The target is petrobactin biosynthesis protein AsbD from Bacillales.

Target sequence: MSRAEIMNIIYNILKNQIELSTITSFHEDARLNEDLYMDSVMILELILYLELNLGIDVPDEALIPTDFSTIGKLADFIERQQKQPLAEGLND

Starting nanobody, numbered sequentially along the chain: ELQLVESGGGLVQAGGSLTVSCAASGRTISTNAMGWSRQAPGKERELVAGINDDGFALYADSVKGRFTISRDNAKNTLYLQMNSLKPEDTAMYYCAATRPGVKEFWPASAYYYWGQGTQVTVSG

Predicted starting complex, target first:
Amino acid sequence: MSRAEIMNIIYNILKNQIELSTITSFHEDARLNEDLYMDSVMILELILYLELNLGIDVPDEALIPTDFSTIGKLADFIERQQKQPLAEGLND
Amino acid sequence: ELQLVESGGGLVQAGGSLTVSCAASGRTISTNAMGWSRQAPGKERELVAGINDDGFALYADSVKGRFTISRDNAKNTLYLQMNSLKPEDTAMYYCAATRPGVKEFWPASAYYYWGQGTQVTVSG
Repeated sequence: MSRAEIMNIIYNILKNQIELSTITSFHEDARLNEDLYMDSVMILELILYLELNLGIDVPDEALIPTDFSTIGKLADFIERQQKQPLAEGLND
Repeated sequence: ELQLVESGGGLVQAGGSLTVSCAASGRTISTNAMGWSRQAPGKERELVAGINDDGFALYADSVKGRFTISRDNAKNTLYLQMNSLKPEDTAMYYCAATRPGVKEFWPASAYYYWGQGTQVTVSG
């Protein structure tokens, strides 16, 4: 899944499921709390929708605050999760 | 019936800039997501930019920071501003639109309506 596809999924969750009033401020560097005004409940709701839409499981120990500080960091986190299935074979 | 016609292609020097346009007719594009794809000789077609009906834009990594997609719903027209052009940007550029109300505009399979293309050639 490309980064553009991941960004599209995040955008659609925020706009259509969470109905974020600050969606027009969405961009890669937007801070979830400071720029999009998402509180901790809304951020957890976003993670739940991501788990459902992507079929991933995000354990509590993976919820590192810096990984969810901006939209871009969230996209980075999702990209790392997508690579786990690709690493099923042995690399060096 | 929505029809898309691209224009503005041509020959440009590496490092230069060019804007291509897509005129839509038959219906307004106000409820469609719109996009630009390109196909270089010997390569597969790739989606390079998309913009939804709210104005949220996405770009392929290969063009991010250099290309800007925009739309003018009053003129029923889509634009692609291409800056810092490279020889590998040489391709036929195609305008595309989703069906009305489609929320996904990435990847290329989201697009139903297609134009005939305009050639962009980057030399040097």

All structures and binding effects here are predicted by computation, and none is measured in an experiment.

The first variant makes two swaps in the binder's CDR3, K103T and F105L, and predicted affinity falls. In the starting design, Lys103 rests against the target's Asn16 and Phe105 against its Asn8. The variant cannot be placed reliably on the target, so its contacts are unknown. Both new side chains are shorter and may not reach the helix as well.

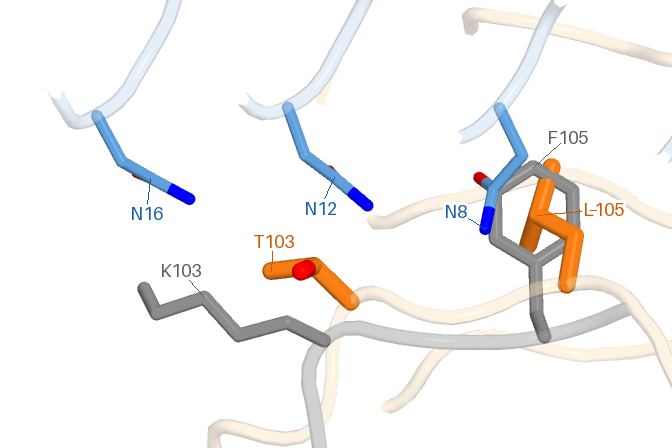
K103T and F105L beside target Asn8, Asn12 and Asn16, with old side chains in gray, new ones in orange and target residues in blue. Throughout, dashed lines are the polar contacts of just the one model drawn; the text counts only contacts that most of the models share.

Pairing F56L in CDR2 with F105Y gives a variant that ranks lower than the starting design. The binder's Phe56 lies against two aromatic target residues, Tyr11 and Phe26. Leucine gives up that ring, while tyrosine adds a hydroxyl to the ring beside target Asn8. No dependable binding geometry emerges, and either swap could be responsible.

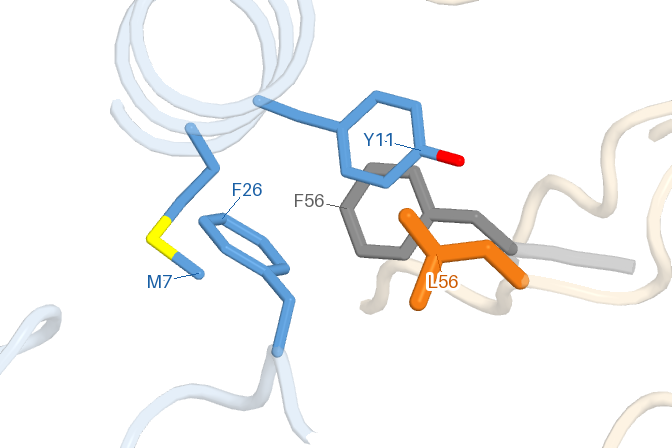
F56L with target Met7, Tyr11 and Phe26.

With Y59F in CDR2 and F105K, predicted binding is reduced. The binder's Tyr59 only grazes target Ala4, whereas Phe105 makes a fuller contact with target Asn8. Trading a flat ring for a flexible, charged chain seems the greater disturbance, although the new complex is too uncertain to confirm it.

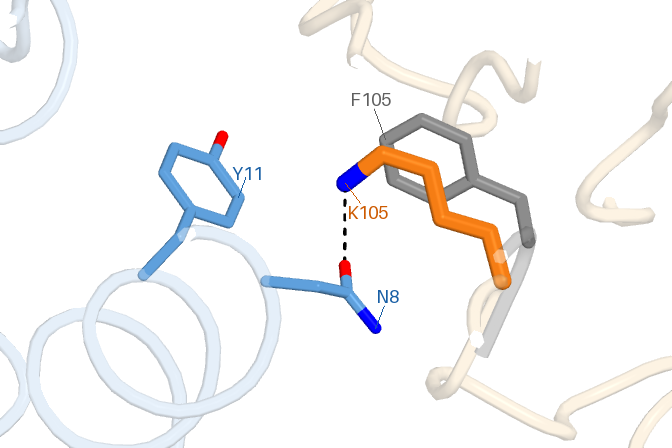
F105K near target Asn8 and Tyr11.

D54E in CDR2 and P107R in CDR3 together are predicted to destabilize the complex. The binder's Asp54 forms a hydrogen bond with target Tyr11 and a salt bridge with Lys15, and its Pro107 sits against target Glu5. The new contacts cannot be assigned. Glutamate keeps the charge but may be too long to serve both partners, and arginine, though it could attract Glu5, removes proline's restraint on the loop.

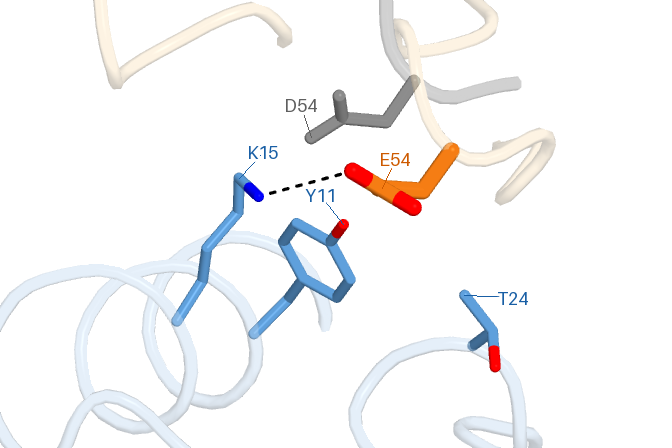
D54E with target Tyr11, Lys15 and Thr24.

Next come T31N in CDR1 and E104H in CDR3, and predicted affinity rises sharply. Neither threonine nor asparagine at binder position 31 keeps a steady contact, and His104 brushes target Asn8 and Asn12 as lightly as Glu104 does, so these contacts do not explain the gain. Removing a negative charge may suit a helix that carries target Glu5, or the loops may settle differently. Both swaps are carried forward in the best design so far.

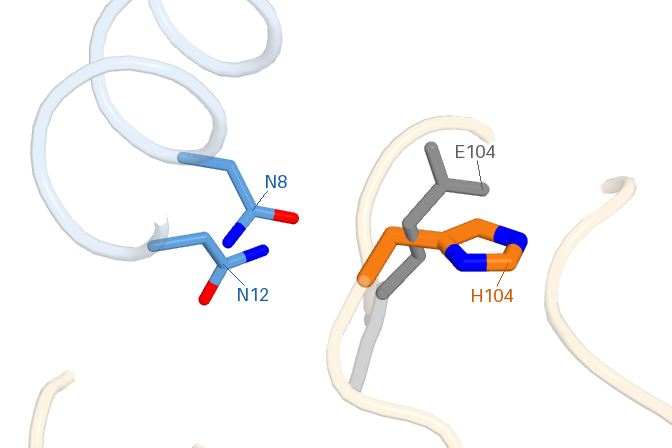
E104H beside target Asn8 and Asn12.

Adding Y59L and F105E to that design makes it far inferior by the score. Before the swaps, binder Tyr59 skims target Ala4, and Phe105 both leans on target Asn8 and hydrogen-bonds to it through the backbone. Afterwards the binder has no reliable placement. Glutamate could make the same backbone bond, but the ring may be what holds the loop in position for it.

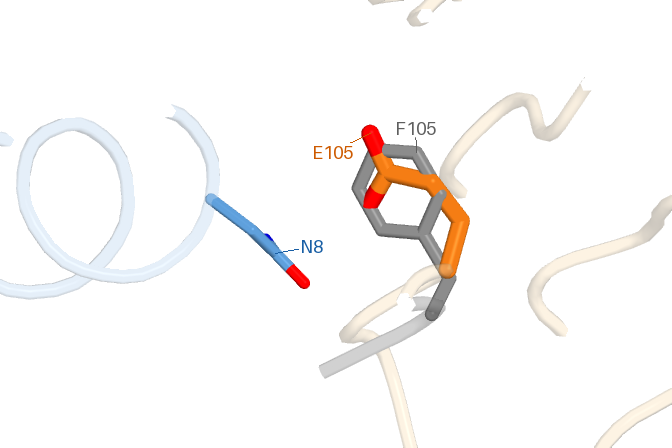
F105E at target Asn8, with the variant overlaid on the earlier design's pose.

Combining F56L with Y59F leaves predicted binding essentially unchanged. The binder's Leu56 meets target Tyr11 and Phe26 as phenylalanine does, and Phe59 keeps the faint touch on target Ala4. This suggests that position 56 can do without a ring and position 59 without a hydroxyl. It also casts suspicion on the Phe105 swaps that accompany these two in earlier variants, though the background differs. Neither swap is kept.

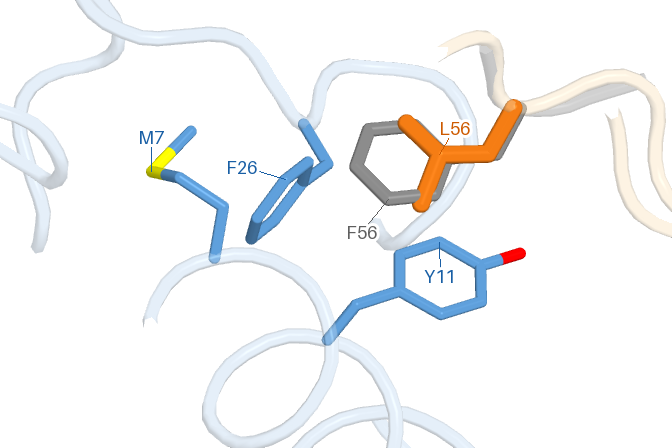
F56L among target Met7, Tyr11 and Phe26.

A variant with D54N and F56V ranks far lower than the best design so far. Asparagine resembles the binder's Asp54 in shape and might still hydrogen-bond to target Tyr11, but it cannot form the salt bridge with target Lys15. Valine may be too short to span target Tyr11 and Phe26 as Phe56 does. Both explanations are inferences, because the modelled arrangement is unreliable.

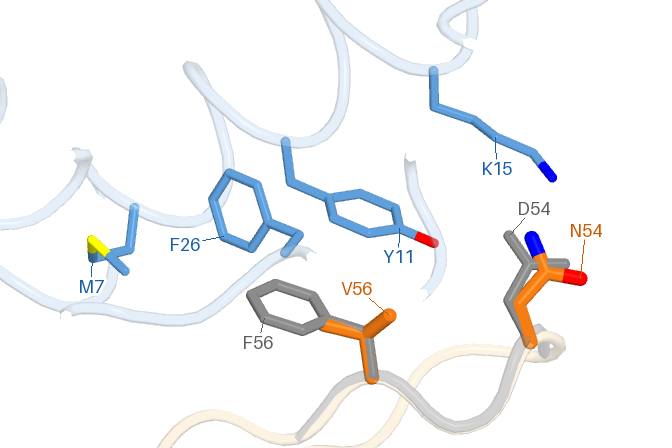
D54N and F56V overlaid on the earlier pose, with target Met7, Tyr11, Lys15 and Phe26.

With N52L in CDR2 and Y112D in CDR3, predicted binding is improved. The binder's Asn52 hardly reaches target Tyr11, whereas Leu52 settles against it, and the backbone of binder Lys103 gains a hydrogen bond to target Asn8. Position 112 has no lasting contact before or after. A nonpolar neighbor for the tyrosine ring is a plausible source of the gain, but the swaps are not tested separately. Both join T31N and E104H in the best design so far.

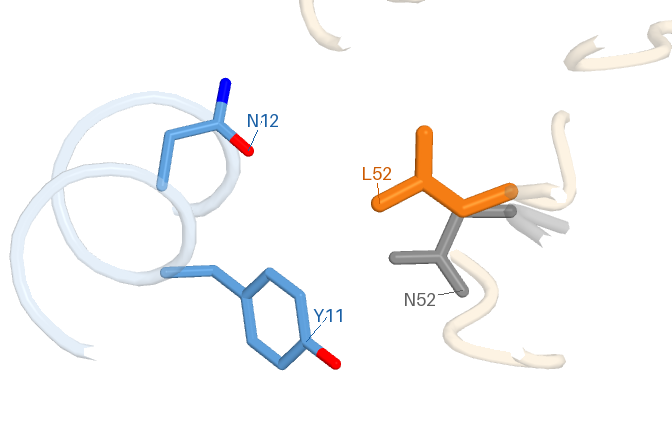
N52L next to target Tyr11 and Asn12.

H104Y and W106Y put two tyrosines into CDR3, and predicted affinity falls steeply. The binder's His104 is only lightly engaged, but Trp106 lies against target Ala4 and Glu5, hydrogen-bonds to Ser2, and bonds to Asn8 through its backbone. The variant's contacts are uncertain. Tyrosine may not reproduce the reach and bonding geometry of the indole, or a larger ring at 104 may disturb the loop.

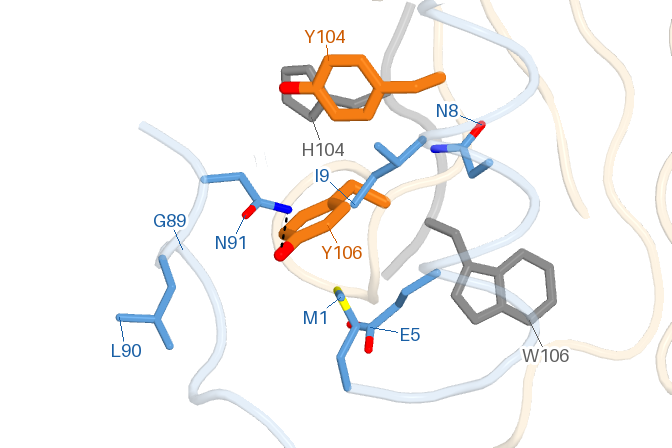
H104Y and W106Y with target residues including Met1, Glu5, Asn8 and Ile9.

The pair F56Y and P107K is predicted to destabilize the complex greatly. The binder's Tyr56 retains the contacts with target Tyr11 and Phe26, while Lys107 loses proline's contact with target Glu5 and finds no steady partner despite its positive charge. The visible loss is at 107, where proline may also shape the loop. A cost from the added hydroxyl at 56 cannot be excluded.

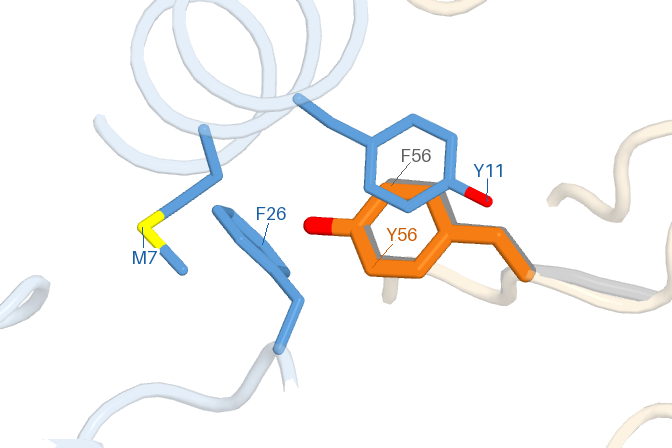
F56Y with target Met7, Tyr11 and Phe26.

When L58D in CDR2 is combined with K103T, the variant ranks much lower. The binder's Leu58 nestles against target Met7 and Asn8, and the Lys103 backbone hydrogen-bonds to target Asn8 and Asn12. No trustworthy complex is obtained after the swaps. Aspartate is probably a poor neighbor for methionine, and threonine, which branches close to the main chain, could shift the backbone away from the asparagines.

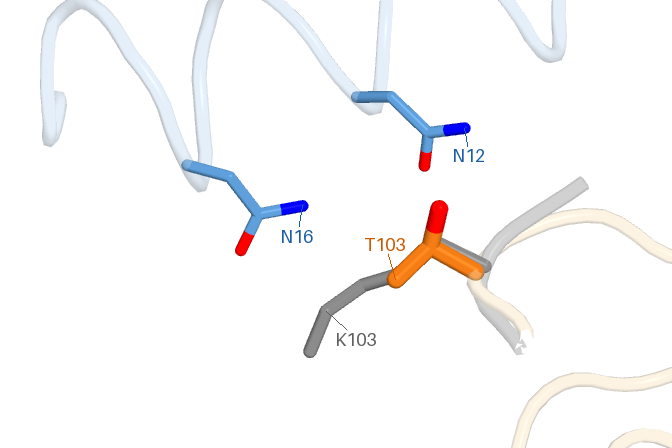
K103T near target Asn12 and Asn16, with the variant superimposed on the earlier pose.

F56R with F105L strongly reduces predicted binding. The binder loses two rings, one against target Tyr11 and Phe26 and the other against target Asn8, and where it then sits is unclear. Arginine brings a charge to a largely nonpolar patch, and leucine lacks the flat face that may suit the asparagine's amide.

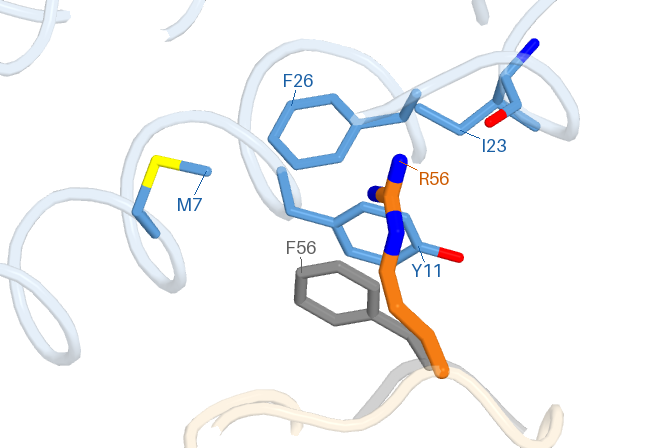
F56R overlaid on the earlier pose, with target Met7, Tyr11, Ile23 and Phe26.

The variant carrying H104T and W106S is far inferior by the score. Its position on the target is unresolved, but serine is unlikely to cover target Ala4 and Glu5 or reach Ser2 as the binder's Trp106 does. That probably matters more than altering the glancing contacts of His104 with target Asn8 and Asn12.

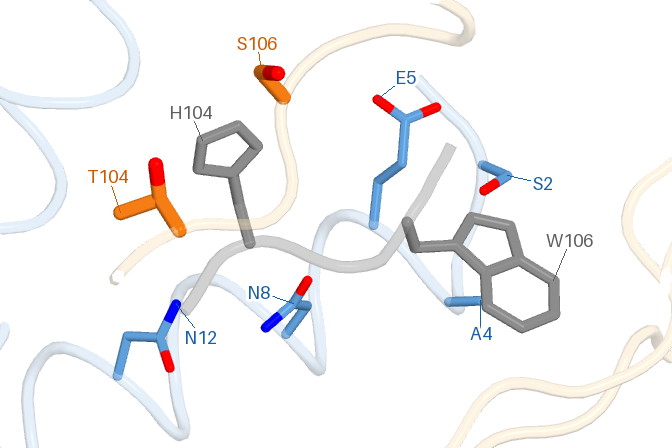
H104T and W106S superimposed on the earlier pose, with target Ser2, Ala4, Glu5, Asn8 and Asn12.

After the CDR2 swaps F56N and L58F, predicted affinity falls a long way. The original side chains together cover target Tyr11, Phe26, Met7 and Asn8, and the replacements yield no credible set of contacts. Asparagine offers the aromatic pair little nonpolar surface, while phenylalanine may be too bulky for the space that binder Leu58 occupies.

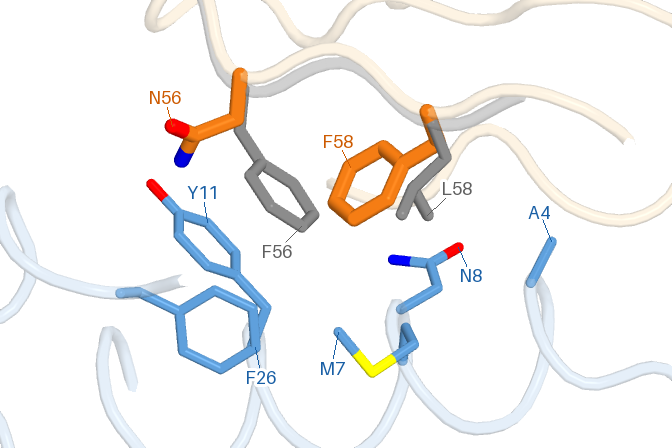
F56N and L58F overlaid on the earlier pose, with target Ala4, Met7, Asn8, Tyr11 and Phe26.

F56W and F105Y enlarge two of the binder's aromatic side chains, and the variant ranks far lower. Whether the contacts of Phe56 with target Tyr11 and Phe26, or of Phe105 with target Asn8, survive cannot be told from so uncertain a model. Keeping both positions aromatic is evidently not enough, perhaps because one or both sites have little room to spare.

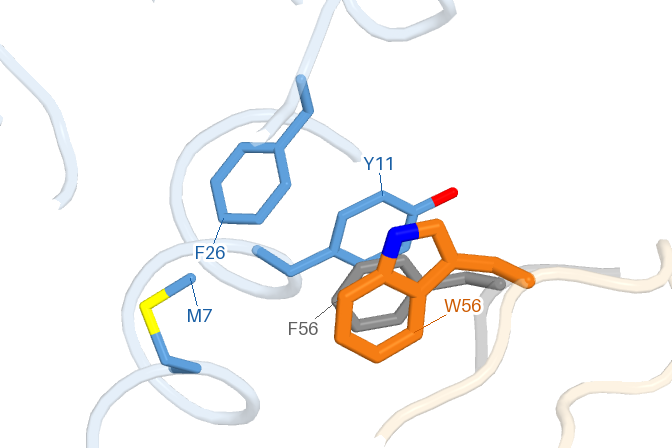
F56W superimposed on the earlier pose, beside target Met7, Tyr11 and Phe26.

With L58I and H104R, predicted affinity stays about level. The binder's Ile58 keeps the contacts with target Met7 and Asn8 and adds Ala4, while Arg104 lies against target Ile9 instead of brushing Asn8 and Asn12. Elsewhere, the binder's framework Lys64 is no longer close to the like-charged target Arg3, but binder Trp106 loses its hydrogen bond to target Ser2. The gains and losses may cancel, and the best design so far stays as it is.

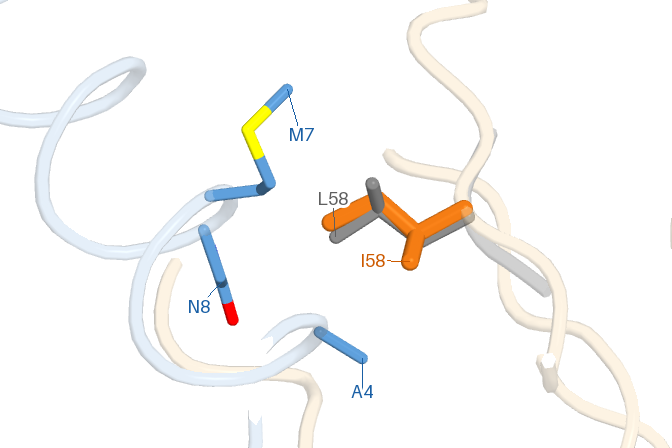
L58I with target Ala4, Met7 and Asn8.

K103I together with W106G is predicted to destabilize the complex severely. The binder's Lys103 and Trp106 both make backbone hydrogen bonds to target Asn8, and Lys103 makes another to target Asn12. The variant has no well-defined binding mode. Glycine removes the side chain that meets target Ser2, Ala4 and Glu5 and may loosen the loop, while branched isoleucine could strain the backbone at 103.

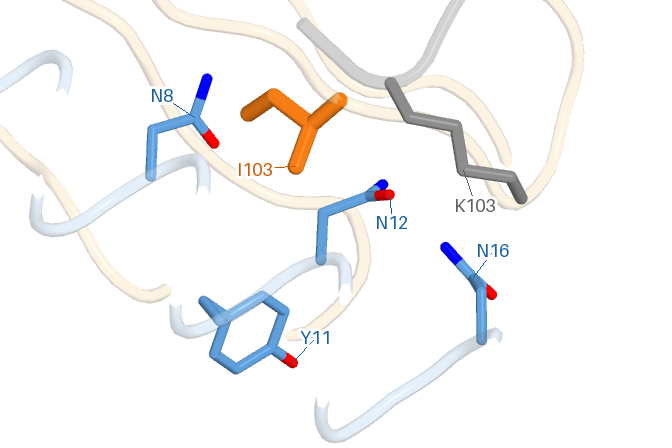
K103I near target Asn8, Tyr11, Asn12 and Asn16.

The best design overall carries T31N, N52L, E104H and Y112D. It ranks far higher than the starting nanobody, and its interface is predicted with moderate confidence.

Final sequence: ELQLVESGGGLVQAGGSLTVSCAASGRTISNNAMGWSRQAPGKERELVAGILDDGFALYADSVKGRFTISRDNAKNTLYLQMNSLKPEDTAMYYCAATRPGVKHFWPASAYDYWGQGTQVTVSG

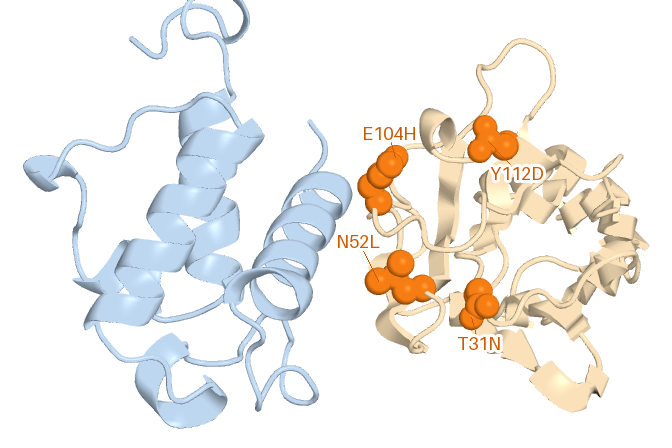
The whole final complex, with the target in pale blue, the binder in pale orange and the side chains that differ from the start as orange spheres.

The predictions favor a binder that holds the target's N-terminal helix with CDR2 and CDR3. In CDR2, they favor medium-sized nonpolar side chains: leucine at 52 against target Tyr11, phenylalanine or leucine at 56 against target Tyr11 and Phe26, and leucine or isoleucine at 58 against target Met7 and Asn8. Beside them, the short, acidic Asp54 engages target Tyr11 and Lys15.

In CDR3, the favored arrangement has Phe105 on target Asn8, Trp106 across target Ser2, Ala4 and Glu5, and Pro107 on target Glu5. Loop shape appears to matter as well, since the backbones of binder residues 103, 105 and 106 all hydrogen-bond to target Asn8. Histidine or arginine is accommodated at 104. The binder's Asn31 and Asp112 make no steady contact, and their separate contributions are unknown.

The predictions disfavor variants that put small, polar, charged or oversized residues at 56, put aspartate or phenylalanine at 58, or replace Asp54, Lys103, Phe105, Trp106 or Pro107. Because every swap is tested with a partner, these warnings are firmest where the pattern recurs across different pairs, above all for the binder's Phe105 and Trp106.